Q: What surface does this nanobody cover on its target, a Sel1 repeat family protein from Halomonas andesensis?

Target: MRIKMESLKNILLKIYISLTSFNRYTSEEYGHKAYNNKNYELAADMLFIPAENGDIQSQITLGIMYENGQGVPQNHAEAAKWYKKAAVQGSSNGQFYLSLLYKSGLGVPFSPTMAYVLESLSAAQGHKIACKNRNLSLEKLERNQVSEGQKITLSWHVGEDFPTCSDFNHFEE

Starting nanobody: QVQLVESGGGLVQAGGSLRLSCAASGFIFSHFDMYWYRQAPGKEREWVAAISFNGSHTEYADSVKGRFTISRDNAKNTVYLQMNSLKPEDTAVYYCYVSLGNKYWGQGTQVTVSA

Structure prediction before any mutation:
């Protein structure tokens, strides 16, 4: 059986990393290098474990890869999942990127209220583009949406999940 | 290792222009928003400009709006700050910044604007 050069190289690289693995930083570093070299399938393979283990940069990268279909089939629900994991850890970038998905209804139900929540959390950490988007959301939202969004924002703490469509089953589904 | 290396600072007369560059490495540049900050002597570091990861959104501090333009080249892993109509009050060390969970700063580049 003949194996193509790139297929064999990828198999050997995976075996090498498996045999030499010591911590998530090594797999993360190789995954980011693979991404920068446009080896997206390898990048996704290498970044999955660091992302599962809570590495924020790996989570953001996988989110963007799923959003754009890089090395994986395009899947906005998977993108939202990875952005949410980063957002729950307090990542201002994860909060901002997830807010964009809520604002477009891609991978998550359309929810300008949840977008406003995530924009507010991200802005509070100094994210300047999220700050602009939060102010624009205030101009567009109904007063009850602003009130509910601020209630969620003020009660939220790092490590907590966010409300889902089932929590607002009549609200934005 | 994350590195941010600023360049392009120098001495310029009021009304002049400079273009700053920040070369980034050690992370996936095209996935993160990038920022310029500055710090004048005796003052706290202040935000100047921000650009989204894909370049589609930019924001500016009021003090520089209309004079400064942030841009990025994701193929070169570089963010730029075009500074026009420079004033003496723009004199500062300019820093490139990114948040990846942890916060990373460049070493800075000095901009001096003489009257």
């Amino acid at each position: 059986m003949r194996i193509k050069m790139e297929s064999l190289k990828n198999i050997l690289l995976k075996i090498y990393i498996s045999l030499t693995s010591f911590n998530r930083y090594t797999s993360e570093e190789y995954g980011h290098k693979a991404y920068n070299n446009k080896n997206y399938e390898l990048a996704a393979d290498m970044l999955f474990i660091p992302a599962e283990n809570g590495d924020i940069q790996s989570q953001i990268t996988l989110g963007i890869m799923y959003e754009n279909g890089q090395g994986v089939p395009q899947n906005h629900a998977e993108a939202a999942k990875w952005y949410k994991k980063a957002a729950v850890q307090g990542s201002s970038n994860g909060q901002f990127y997830l807010s964009l998905l809520y604002k477009s209804g891609l991978g998550v139900p359309f929810s300008p209220t949840m977008a406003y929540v995530l924009e507010s959390l991200s802005a509070a950490q100094g994210h300047k583009i999220a700050c602009k988007n939060r102010n624009l959301s205030l101009e567009k939202l109904e007063r009850n949406q602003v009130s509910e969004g601020q209630k969620i924002t003020l009660s939220w703490h790092v490590g907590e999940d966010f409300p889902t469509c089932s929590d607002f089953n009549h609200f934005e589904e | 290792q994350v590195q941010l290396v600023e360049s392009g600072g120098g001495l310029v007369q009021a009304g002049g222009s400079l273009r700053l560059s920040c070369a980034a490495s050690g992370f996936i540049f095209s996935h993160f928003d990038m920022y310029w900050y500055r710090q004048a002597p005796g003052k706290e570091r202040e935000w100047v400009a921000a650009i989204s990861f894909n370049g589609s959104h930019t924001e500016y501090a009021d003090s520089v709006k209309g004079r400064f333009t942030i841009s990025r080249d994701n193929a070169k892993n570089t963010v730029y700050l075009q500074m026009n109509s420079l004033k003496p009050e723009d004199t500062a060390v300019y820093y490139c910044y990114v948040s990846l969970g942890n916060k990373y700063w460049g070493q800075g580049t000095q901009v001096t604007v003489s009257a």

A: A mostly helical one, mixing aromatic, aliphatic and polar side chains. All structures and binding effects here are computed predictions, not experimental findings. Numbering runs sequentially along each chain, without antibody conventions, and every mutation is in the binder.

Q: Is p.His31Arg a predicted gain, loss or neutral change for binding?

A: A large loss. In CDR1, His31 hydrogen-bonds to target Tyr35, rests against that residue, Thr61 and Ile64, and makes a backbone hydrogen bond to target Tyr97. Arginine yields no reliable pose, perhaps being too long for this niche.

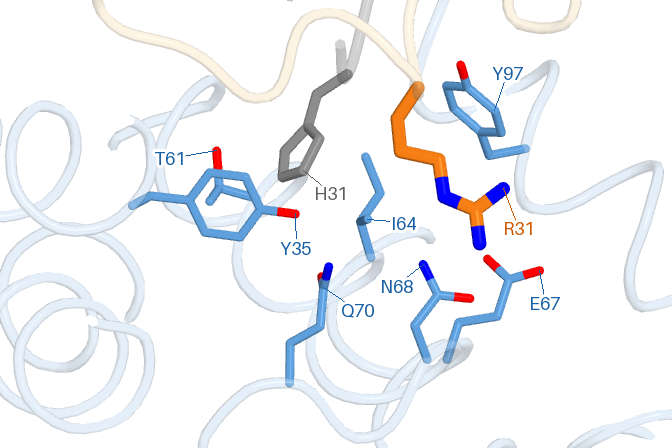
Position 31 in p.His31Arg near target Tyr35, Thr61, Ile64 and Tyr97, with the old side chain gray, the new orange and target residues blue. Only one of the repeated predictions is pictured each time, with dashes for its possible hydrogen bonds; only those that persist from model to model count as bonds in the text.

Q: True or false: p.Ser30Tyr and the running best, still the starting design, bind about equally in the model?

A: False; the variant is predicted to bind far worse. Ser30 in CDR1 has no steady target contact, yet tyrosine leaves the pose uncertain. Lost contacts cannot explain this; the ring may crowd the loop.

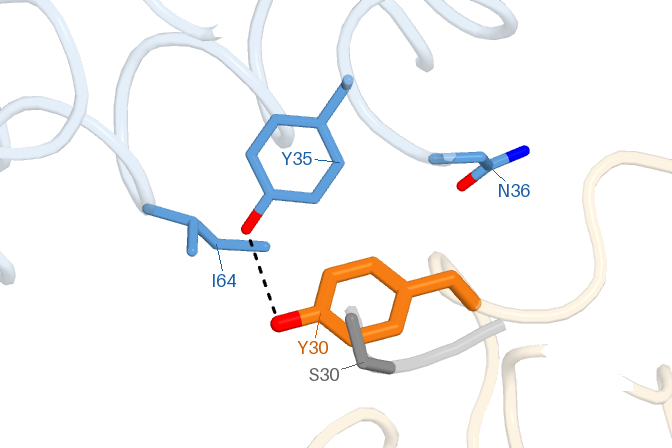
The p.Ser30Tyr site beside target Tyr35, Asn36 and Ile64.

Q: Does p.Phe53Tyr weaken or strengthen the predicted grip?

A: It strengthens it and becomes the running best. This CDR2 ring keeps its contact with target Tyr97 and now reaches target Ile64, while binder Asp33 gains a hydrogen bond to Tyr97. The hydroxyl may help the ring settle across both residues.

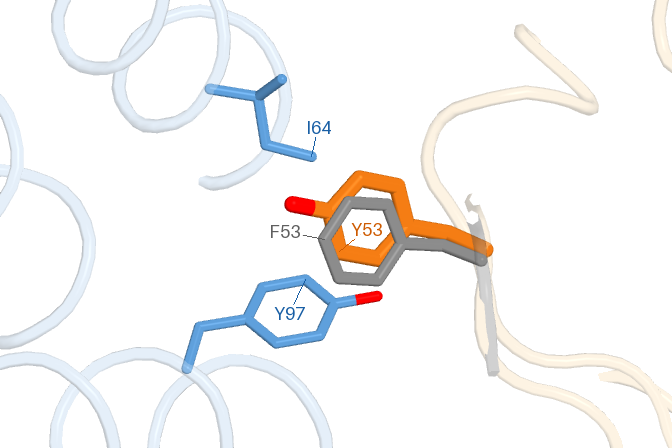
The p.Phe53Tyr site with target Ile64 and Tyr97.

Q: Is predicted binding diminished by p.Tyr35Phe with p.His57Thr?

A: No, it is enhanced, and both are carried forward. The ring at CDR1 position 35 shifts its packing from target Lys128 to His127. In CDR2, threonine only grazes target Ile129, which histidine leaned on. Binder Asp33 and Ala50 gain packing against target His127 and Ile129, respectively. Smaller side chains may allow a closer fit, but neither mutation can be credited alone.

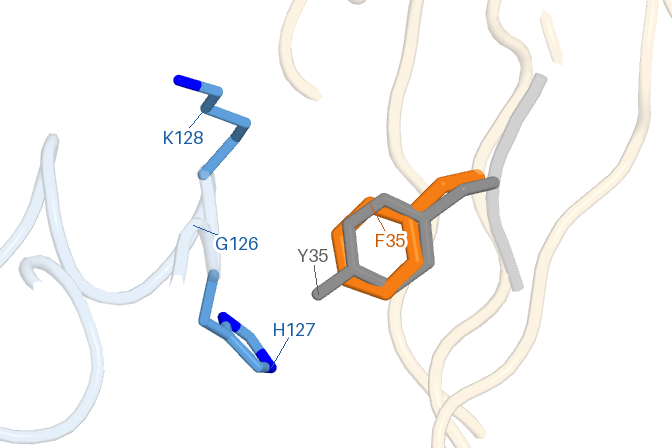
The p.Tyr35Phe site with target Gly126, His127 and Lys128.

Q: Could p.His31Tyr weaken the interaction?

A: Yes, it is expected to weaken it greatly. Histidine's hydrogen bonds and packing around target Tyr35 give way to an uncertain pose. As with arginine, excess size is a plausible cause.

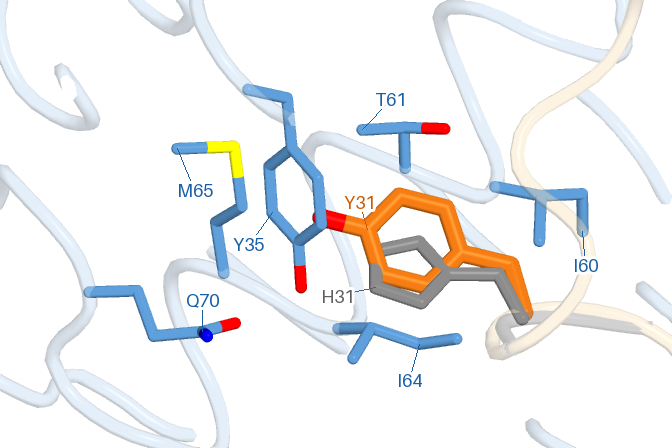
The p.His31Tyr variant laid onto the earlier design's pose, near target Tyr35, Thr61 and Ile64.

Q: Gain, loss or neutral in the model: p.Phe27His with p.Asp33Trp?

A: A large loss, with no dependable pose. Within CDR1, Phe27 only brushes target His32 and Gln57, whereas Asp33 hydrogen-bonds to target Tyr97 and His127. Replacing that small acceptor with bulky tryptophan is the likelier cause, though the pairing prevents certainty.

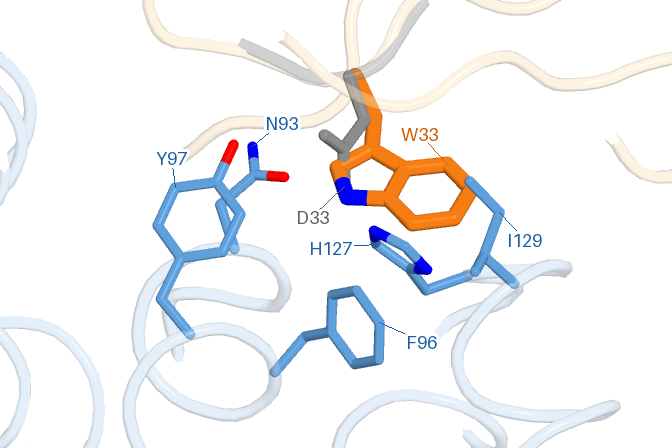
The p.Asp33Trp site, with the variant laid onto the earlier design's pose, near target Tyr97 and His127.

Q: Claim: p.Phe32Gln and the running best bind about equally. True or false?

A: False; predicted binding is far worse. Phe32 in CDR1 lies against target Gln57 and Ile60, while the glutamine variant finds no convincing pose. A flexible amide probably cannot replace that broad, nonpolar ring.

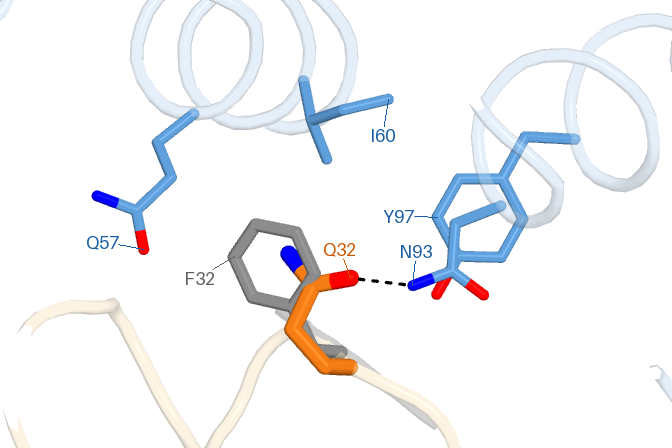
The p.Phe32Gln site near target Gln57 and Ile60.

Q: Does p.Tyr53Leu loosen or tighten the modelled grip?

A: Neither; it is essentially unchanged, and tyrosine stays. Leucine keeps the contact with target Tyr97 but loses Ile64. Aromaticity therefore seems optional, and reaching Ile64 may not be what favors tyrosine over phenylalanine.

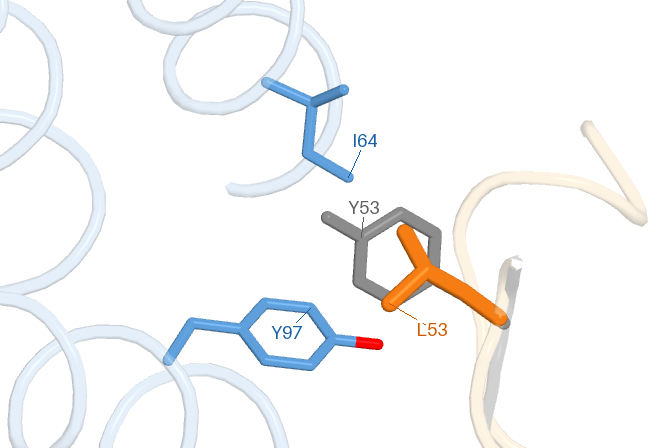
The p.Tyr53Leu site with target Ile64 and Tyr97.

Q: Is computed binding diminished in the p.Leu100Met variant?

A: Yes, sharply. Both side chains at this CDR3 position rest on target Gln57, so the contacts do not explain the drop. Leucine's branched shape may fit better than a flexible, unbranched chain.

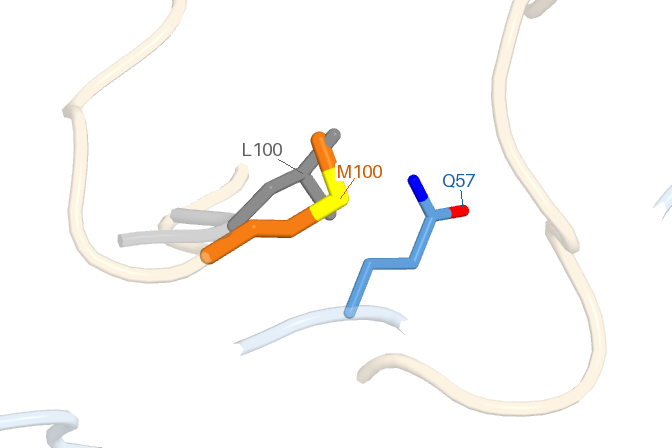
The p.Leu100Met site with target Gln57.

Q: Could p.Ser99Asp weaken the interaction?

A: Unlikely; it is predicted to strengthen it, making this design the running best. This CDR3 position retains its backbone hydrogen bond to target Asn93 and adds a hydrogen bond to target Ser92. The carboxylate plausibly reaches a hydroxyl that serine cannot.

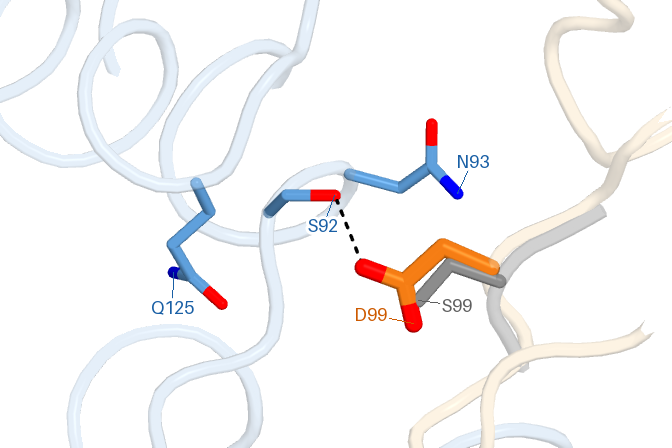
The p.Ser99Asp site with target Ser92, Asn93 and Gln125.

Q: How is p.Ile51Tyr labelled for predicted binding: gain, loss or neutral?

A: Loss. Either residue at this CDR2 position scarcely meets target Ile129. Binder Tyr37 gains a hydrogen bond to the target's Gly126 backbone, binder Lys103 bonds to target Gln125, and binder Thr57 packs against Ile129. These additions leave the loss unexplained.

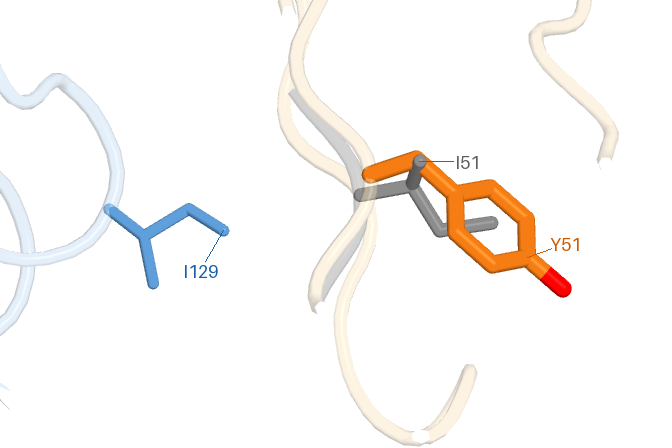
The p.Ile51Tyr site with target Ile129.

Q: True or false: p.His31Leu binds about as well as the running best?

A: False; it is modelled to bind worse, though it retains a pose. Leucine preserves packing against target Tyr35, Thr61 and Ile64 but loses histidine's hydrogen bonds to the first two. Backbone bonds from binder positions 31 and 33 to target Tyr97 also disappear, although binder Thr57 gains packing on target Ile129. This niche seems to need polarity as well as compactness.

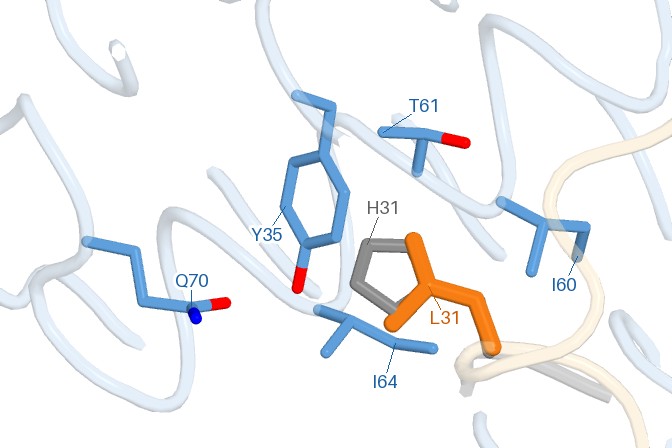
The p.His31Leu site with target Tyr35, Thr61 and Ile64.

Q: Does p.Glu59Ser with p.Leu100Phe weaken or strengthen the predicted hold?

A: It weakens it greatly. Glu59 in CDR2 lies along target Ile129 and Lys132, where its charge may suit the lysine; serine merely skims target Lys128. Phenylalanine still meets target Gln57. Binder His31 loses its bond to target Thr61, while binder Thr57 gains packing on Ile129 and binder Thr58 a backbone bond to Lys132. Either mutation could be responsible.

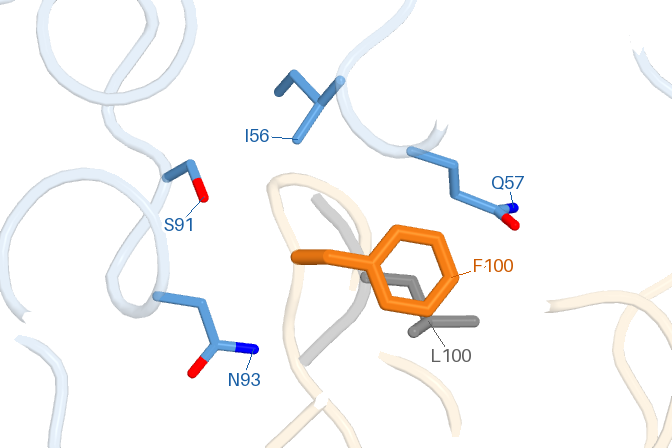
The p.Leu100Phe site near target Ile56, Gln57 and Asn93.

Q: Is expected binding diminished by p.Phe27Ala with p.Leu100Ile?

A: No, it is about the same, and neither is kept. Alanine, like Phe27, hardly reaches target Gln57, and isoleucine preserves leucine's packing there. Binder Phe32 and Asp33 gain contacts with target Asn93, and binder Tyr37 with target Gly126, while binder Ile28 loses target Thr61. Branched aliphatic residues appear to suit position 100, though the two mutations could offset each other.

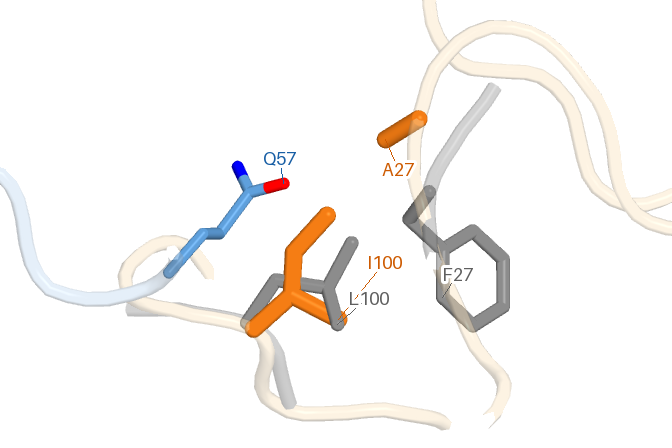
The p.Leu100Ile and p.Phe27Ala sites with target Gln57.

Q: Could p.Lys103Arg weaken the interaction?

A: Unlikely; predicted binding stays similar, so lysine remains. In CDR3, arginine turns a glancing contact with target Gln125 into a hydrogen bond, which may be too exposed to water to add much.

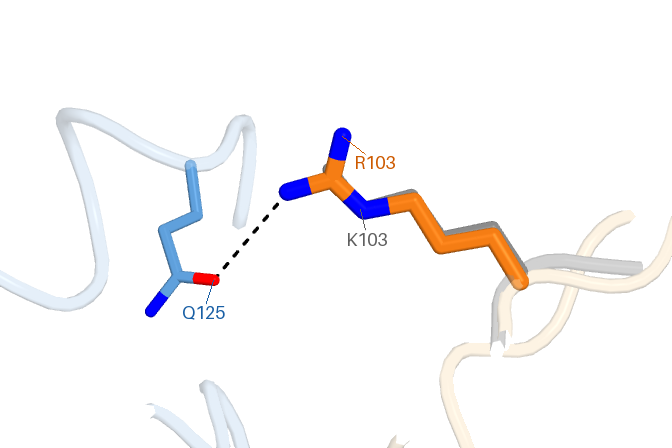
The p.Lys103Arg site with target Gln125.

Q: Which design is best overall?

A: The one combining p.Tyr35Phe, p.Phe53Tyr, p.His57Thr and p.Ser99Asp. It is predicted to bind far better than the start, with a confidently modelled interface.

Final nanobody: QVQLVESGGGLVQAGGSLRLSCAASGFIFSHFDMFWYRQAPGKEREWVAAISYNGSTTEYADSVKGRFTISRDNAKNTVYLQMNSLKPEDTAVYYCYVDLGNKYWGQGTQVTVSA

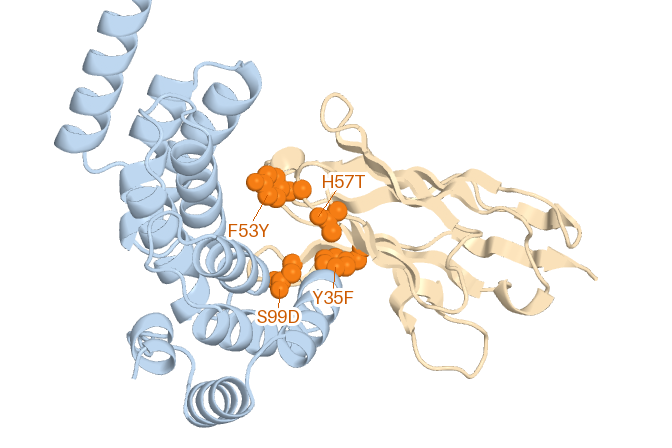
The final complex, with the target pale blue, the binder pale orange and side chains differing from the start as orange spheres.

Q: What does this target want from a binder?

A: The predictions favor a closely fitted CDR1: compact, polar His31 against target Tyr35, Thr61 and Ile64; nonpolar Phe32 over target Gln57 and Ile60; and small Asp33 bonding to target Tyr97 and His127. Binder Ile28 adds nonpolar packing around target His32 and Tyr35.

Elsewhere, they favor tyrosine or leucine at binder position 53 against target Tyr97, aspartate at 99 for target Ser92, and a branched aliphatic residue at 100 against target Gln57. Binder Phe35, Trp47, Ala50 and Glu59 cover the target from His127 to Lys132, with Phe35 and Thr57 supported only as a pair.

They argue against tyrosine at binder positions 30 and 51, larger or purely nonpolar replacements for His31, glutamine at 32 and methionine at 100. An extra hydrogen bond alone does not guarantee better predicted binding.